Biochemist: The target is a bacterial methylmalonyl-CoA mutase family protein, with this sequence: MEKIRVLVGKPGLDGHDRGAKVVARALRDAGMEVIYTGIRQTPEDIVNTAMEEDVDIIGLSILSGAHMKLCEKVLNLLKEKNADIPVFLGGIIPEDDIPALKEMGIKEVFGPGTSLEVIISKVREIANSKKA

The starting minibinder has this sequence: GFSPEQRRLLREHARRTRHAIGKFLRLAARVREAIEERHRRGGYSEQDAEDDAISLEVARDYRELMERRIRERLQAILNL

Predicted starting complex, target first:
Amino acid sequence: MEKIRVLVGKPGLDGHDRGAKVVARALRDAGMEVIYTGIRQTPEDIVNTAMEEDVDIIGLSILSGAHMKLCEKVLNLLKEKNADIPVFLGGIIPEDDIPALKEMGIKEVFGPGTSLEVIISKVREIANSKKA
Amino acid sequence: GFSPEQRRLLREHARRTRHAIGKFLRLAARVREAIEERHRRGGYSEQDAEDDAISLEVARDYRELMERRIRERLQAILNL
């Protein structure tokens, strides 16, 4: 079985990366190939890396409150480049924003209380579903 | 000799390899700089140590993945 390749990125000016690093390590420990690009990446940096490395799924970690604009930019860049790569979002995300994020094209949104096991399970589900 | 398609793919591979190495080196420099800054400020905590260890571990994983992908792509071209 080919391993799932995940890019974990922190777009924008958000300097809080412990959650992203912990998720990246958990996904790796679960048998996935993980690329963590670090803080202060542009949406362009994230999308370009995702395409260069042929990732199966992109995870965005956003705690700054800029999640609506940053997610929109990532999804638009993927569309512009004809890349069919699912995107999930984690961070401090108001519940009222979740329906709009999913309508925009975000496959799943994880709040701060979501267990690592749930995140791992959903990432597998999303990455495998594109074969339907 | 290499086919015309192999030559085109090898040239593209070289470009993608240089770009990937450059992105990794930038990431590695940011991790190193963040760790050095924390040490320079003083008061380096156990939480700081754990965070820096994770950053180094994840960067190492990225380097190893990048190197393997570079070799795999090259081998696929040569097998055409």

Structural biologist: All the structures and binding outcomes we discuss are computed predictions, not laboratory measurements.

Biochemist: With the starting design as the current lead, how would you categorise the binder replacements E57K/R68E: affinity-enhancing, affinity-reducing or neutral?

Structural biologist: Strongly affinity-reducing, by prediction. Both positions are on the binder's second helix. E57 lies against target R25 and R28 and forms a salt bridge with R28, while R68 pairs with target E33 and sits near target R5. The variant has no reliable bound structure, but I infer that each reversal sets a charge against one of the same sign. Their separate costs are unknown, and neither is kept.

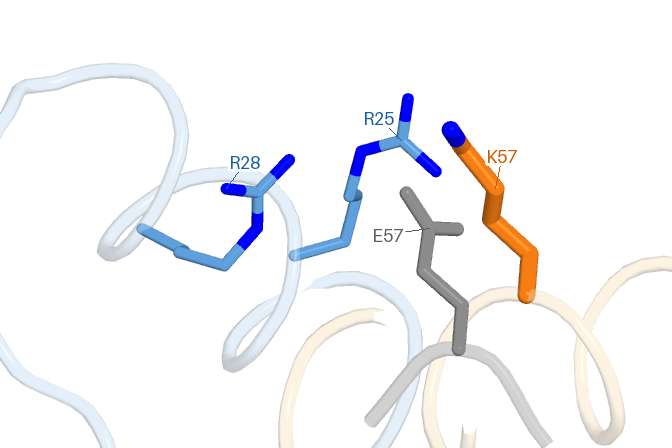
E57K is shown near target R25 and R28, with the old side chain gray, the new one orange and the target's residues blue. Only one of the repeated predictions is pictured each time, with dashes for its possible hydrogen bonds; the discussion ignores those that don't recur across predictions.

Biochemist: If V58A is made, would you call the result a stronger or weaker binder?

Structural biologist: Weaker, in the model, so valine stays. V58, midway along the second helix, rests against target Y36. Where the variant would sit is uncertain, but alanine has two fewer methyl groups and probably covers less of that aromatic side chain.

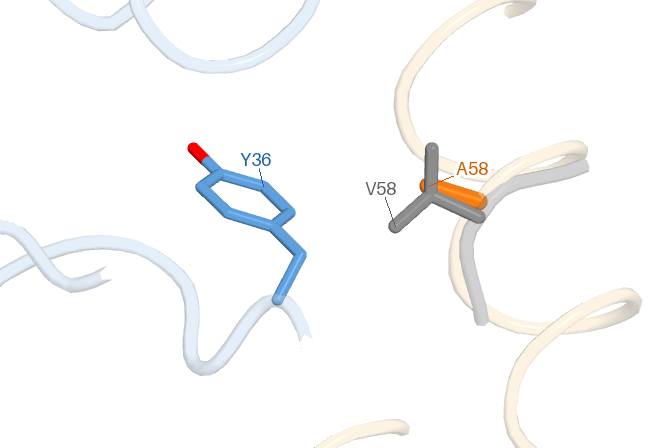
V58A is shown beside target Y36.

Biochemist: True or false: the I54E/R69L variant and the current lead bind about equally?

Structural biologist: False; it is predicted to bind far worse and is set aside. On the second helix, I54 leans on target K21 and R25, while R69 touches target R5 and makes a salt bridge with target D54. I have no trustworthy contacts for the variant. Glutamate may look suited to basic neighbours, but lysine and arginine also have long hydrocarbon stems that may prefer a nonpolar partner. Leucine at 69, meanwhile, cannot form a salt bridge. Either replacement could be responsible.

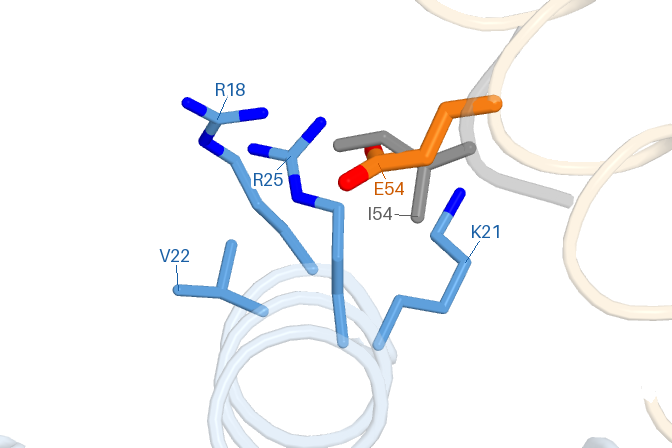
I54E is laid onto the earlier design's pose, among target R18, K21, V22 and R25.

Biochemist: Relative to the current lead, is the R69E variant a tighter or a looser binder?

Structural biologist: Much looser, as computed, and arginine stays. The replacement removes a positive charge from beside target R5, which might seem helpful, but it also puts an acid where the binder paired with target D54, in a stretch that includes target E52 and E53. No convincing binding arrangement emerges, so repulsion from that acidic patch is an inference.

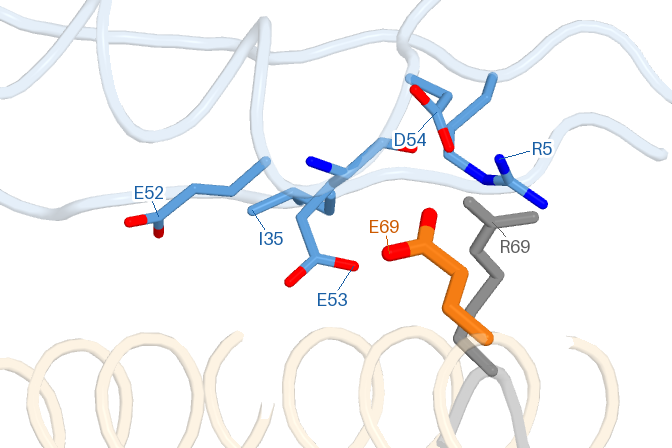
R69E is overlaid on the earlier design's pose, with target R5, I35, E52, E53 and D54.

Biochemist: Does D51A raise, lower or preserve binding?

Structural biologist: It lowers predicted binding sharply. Binder D51, on the second helix, forms a salt bridge with target R18 and a backbone hydrogen bond to target K21. Alanine retains the backbone but loses the carboxylate, so the missing charge pair is the likely cause, although the variant cannot be placed with confidence. We keep aspartate.

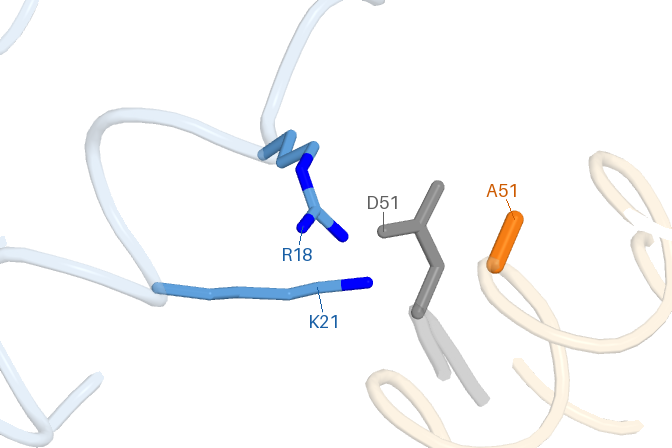
D51A is shown with target R18 and K21.

Biochemist: Would you class E50L/L65M as enhancing affinity, reducing it or leaving it alone?

Structural biologist: Reducing it, according to the prediction, so neither replacement goes forward. On the second helix, E50 offers another salt bridge to target R18, and L65 nestles against target E33 and I35. Leucine at 50 removes a charge, and methionine at 65 exchanges a branched side chain for a more flexible one. Without a dependable model of this complex, I cannot say which matters.

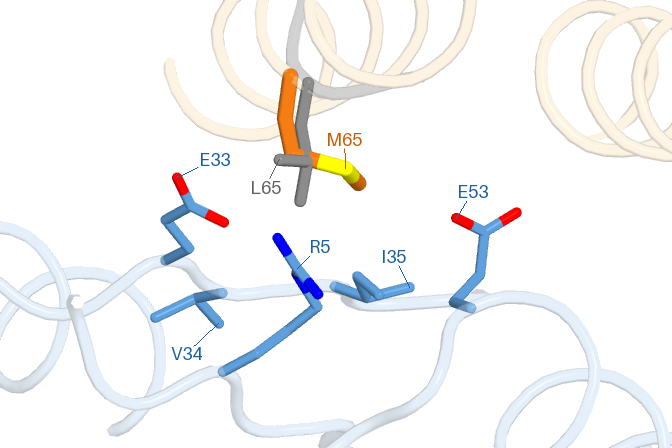
L65M is shown among target R5, E33, V34, I35 and E53.

Biochemist: Would R73Y give a stronger or a weaker binder?

Structural biologist: A far weaker one is predicted, and the lead is unchanged. R73, late in the second helix, makes a salt bridge with target E53 and a hydrogen bond to the backbone of target E52. The tyrosine's contacts are unresolved, but a rigid, neutral ring seems a poor substitute for a flexible positive side chain at this acidic surface.

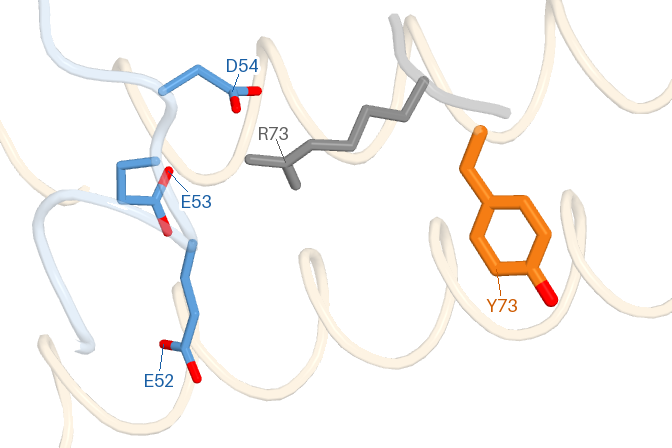
R73Y is placed on the earlier design's pose, near target E52, E53 and D54.

Biochemist: Suppose I claim that K23E binds about as well as the current lead. Is that true?

Structural biologist: No; its computed binding is worse, so lysine remains. K23, on the first helix, only grazes target D45, N48, T49 and E52, and the variant has no well-defined placement. Such light contact explains little, but two of those neighbours are acidic, and they could repel glutamate without touching it.

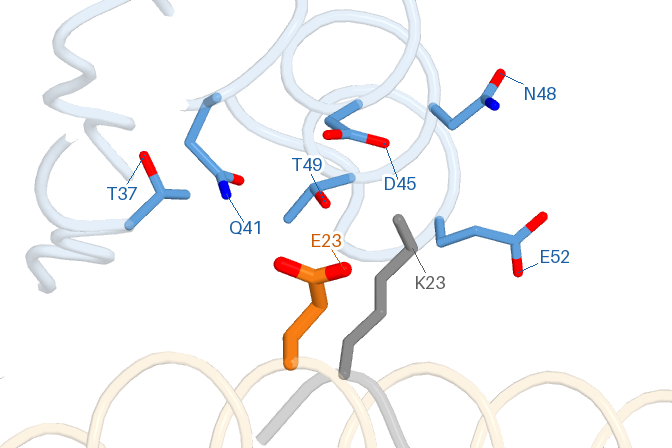
K23E is shown facing target T37, Q41, D45, N48, T49 and E52.

Biochemist: Is the I54Y variant tighter or looser than the current lead?

Structural biologist: Far looser, by prediction, and it is dropped. Isoleucine fits against target K21 and R25, whereas tyrosine brings a larger, flat ring with a polar tip. The model does not settle on a bound arrangement, but I suspect this spot prefers a compact aliphatic side chain.

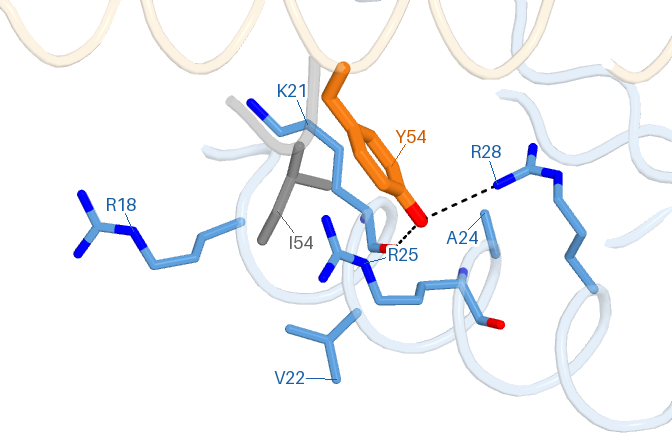
I54Y is shown along the target helix bearing R18, K21, V22, A24, R25 and R28.

Biochemist: What does L27I do to binding: raise, lower or preserve it?

Structural biologist: It is expected to lower it, so we retain leucine. L27, on the first helix, just brushes target Y36, T37 and G38. Isoleucine branches closer to the backbone and is somewhat less comfortable in a helix. The variant's position is uncertain, though, and the contacts do not explain the loss.

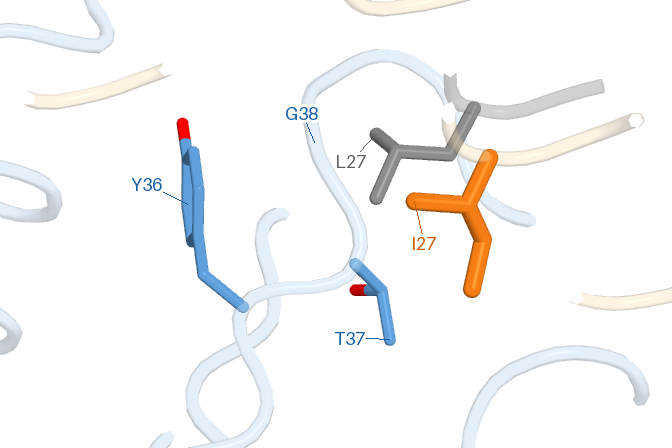
L27I is shown next to target Y36, T37 and G38.

Biochemist: Which category fits Y62Q: affinity-enhancing, affinity-reducing or neutral?

Structural biologist: Affinity-enhancing, by a large predicted margin. Y62, on the second helix, lies against target I35. Glutamine keeps that contact, adds one with target Y36, and hydrogen-bonds to the backbone of target V34 and Y36. Its amide can both donate and accept hydrogen bonds, which probably suits the exposed backbone of this strand.

Elsewhere, binder L27 now meets target Y36. Binder R69 trades its salt bridge with target D54 for one with E33 and gains a hydrogen bond to the target's E53 backbone. Binder L65 loses touch with target I35, and binder R68 is no longer close to the like charge of target R5. This variant becomes the current lead.

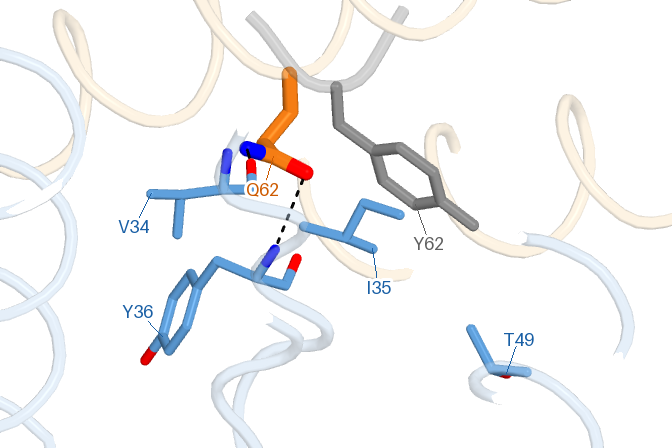
Y62Q is shown with target V34, I35, Y36 and T49.

Biochemist: If R30Q is added, is the result a stronger or weaker binder?

Structural biologist: Much stronger, as modelled. In the lead, R30 on the first helix touches target I39 in a loop and hydrogen-bonds to its backbone. Glutamine keeps the hydrogen bond and gives up the packing, while binder H19 gains contact with target E52, and binder V58 with target K21. Perhaps the shorter, neutral side chain lets both helices seat better, since the local contacts alone do not account for so large a gain. The current lead now carries R30Q/Y62Q.

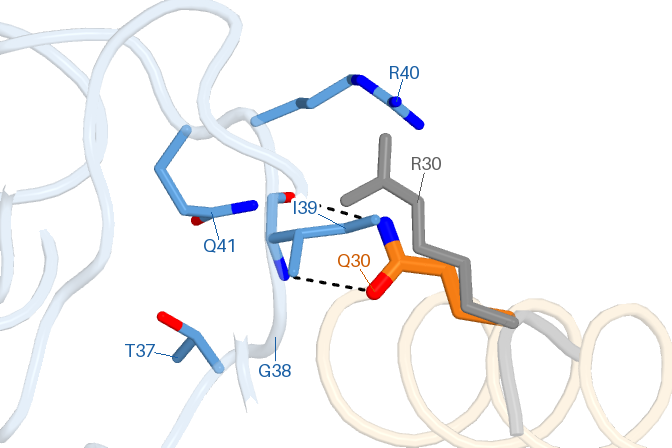
R30Q is shown beside target T37, G38, I39, R40 and Q41.

Biochemist: True or false: the E57H variant and the current lead bind about equally?

Structural biologist: True; their predicted binding is about the same. In this lead, binder E57 forms salt bridges with target R25 and R28. Histidine loses both but still rests on R25. Binder D61 picks up a salt bridge with that arginine, while binder I54 loses contact with it. The neighbouring acid may compensate, making the charge at 57 dispensable. With no clear gain, glutamate stays.

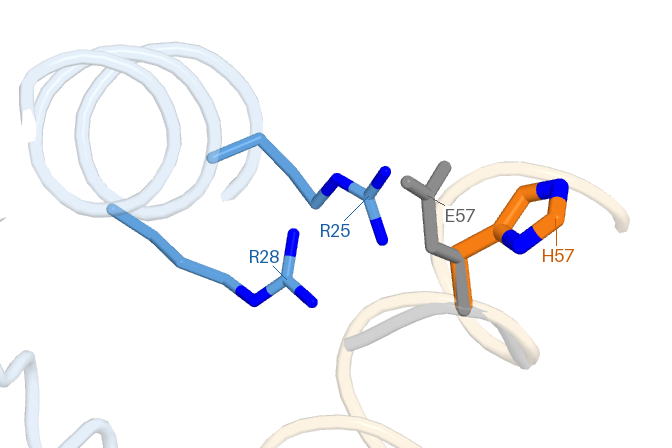
E57H is shown near target R25 and R28.

Biochemist: Compared with the current lead, does R68Q bind more tightly or more loosely?

Structural biologist: Neither; computed affinity roughly matches the lead, which keeps its arginine. The salt bridge from binder R68 to target E33 gives way to a glancing contact. Binder R69 also pairs with E33, which may make the bridge from 68 redundant. So 57 and 68 each tolerate a largely uncharged replacement here, although reversing both charges in the starting design is very costly.

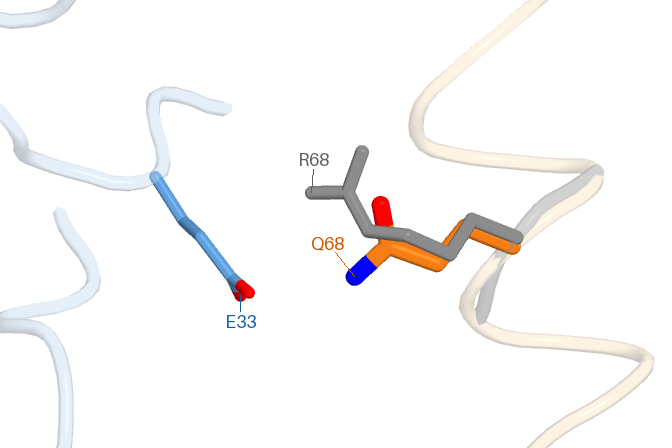
R68Q is shown opposite target E33.

Biochemist: Would R73N raise, lower or preserve binding?

Structural biologist: It lowers modelled binding and is not kept. Binder R73 pairs with target E53, whereas the shorter asparagine makes no lasting contact. Binder R16 also loses its hydrogen bond to the target's E52 backbone and its salt bridge with target D54. Binder K23 gains a bridge to target E53, apparently not enough to compensate. Together with R73Y, this suggests that the position needs reach and positive charge.

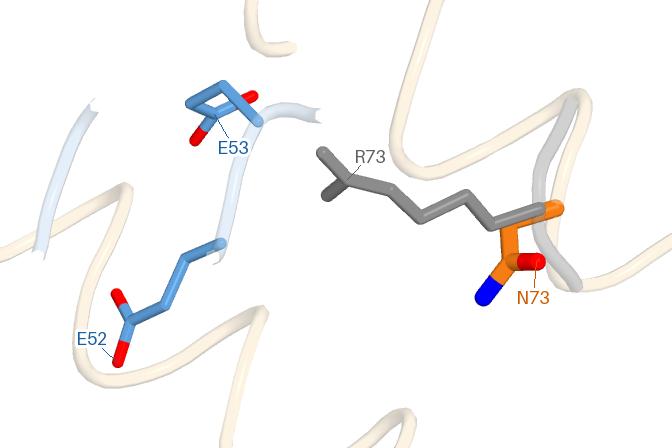
R73N is shown with target E52 and E53.

Biochemist: How would you categorise I54Y/L65F: enhancing, reducing or neutral for affinity?

Structural biologist: Greatly reducing, in the prediction, so the lead stands. Y54 keeps the contacts with target K21 and R25, adds V22, and hydrogen-bonds to the K21 backbone. F65 touches target R5, I35 and E53 as well as E33, the leucine's only partner. Elsewhere, binder R16 loses its bridge to target D54, binder H19 stops packing against target E52, and binder R69 switches from target E33 to D54.

The rings touch more of the target but may disturb the fit around them. The earlier I54Y result makes tyrosine a suspect, though the effect of L65F alone is unknown.

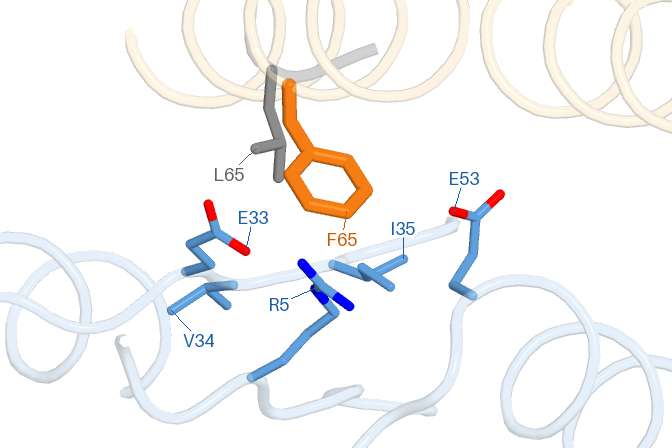
L65F is shown surrounded by target R5, E33, V34, I35 and E53.

Biochemist: With A34Q/I54L, would you call the binder stronger or weaker?

Structural biologist: Stronger, by prediction, and both replacements enter the current lead. A34, on the first helix, has no consistent contact with the target, while glutamine reaches far enough to hydrogen-bond to target D17 in a loop. L54 lies against target K21 and R25 as isoleucine does, with the same size and nonpolar character. The new hydrogen bond is a plausible contributor, but leucine's different branching may help too, and the effects cannot be separated.

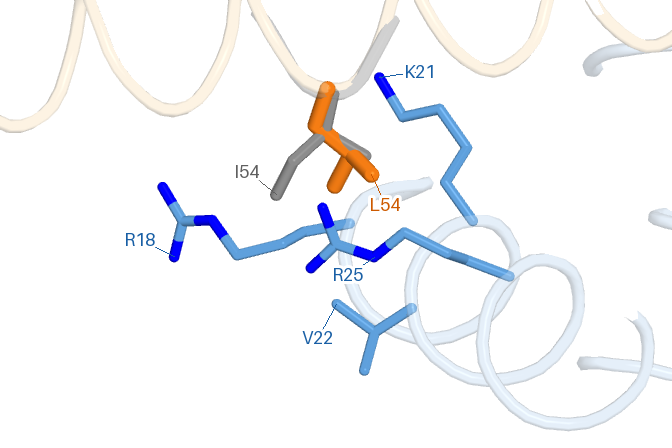
I54L is shown among target R18, K21, V22 and R25.

Biochemist: Which design ranks best overall?

Structural biologist: The one carrying R30Q/A34Q/I54L/Y62Q, predicted to bind far better than the start and with a confidently modelled interface. Its sequence is: GFSPEQRRLLREHARRTRHAIGKFLRLAAQVREQIEERHRRGGYSEQDAEDDALSLEVARDQRELMERRIRERLQAILNL

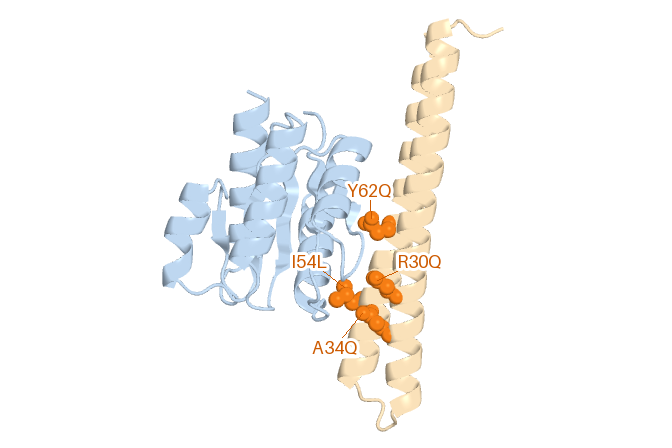
The whole final complex is shown with the target pale blue, the binder pale orange and the side chains that differ from the start as orange spheres.

Biochemist: What does this target want from a binder?

Structural biologist: The predictions favor neutral hydrogen-bonding side chains facing the target's backbone: glutamine at binder 62 for target V34 and Y36, and at binder 30 for target I39. Around them, they favor medium-sized aliphatic residues, with binder L27 and V58 against target Y36, and leucine or isoleucine at 54 against target K21 and R25. Binder Q34 reaches target D17, and binder L65 covers target E33 and I35, although neither position is varied alone.

On the flanks, they favor complementary charges: aspartate at binder 51 for target R18, and binder K23, R69 and R73 for the acidic patch around target E52 and E53. The salt bridges from binder 57 and 68 each appear dispensable.

They disfavor acids facing that acidic patch, loss of the charge at 51 or 73, and trimming 58 to alanine. They also disfavor tyrosine at 54, even in a variant where it touches more of the target.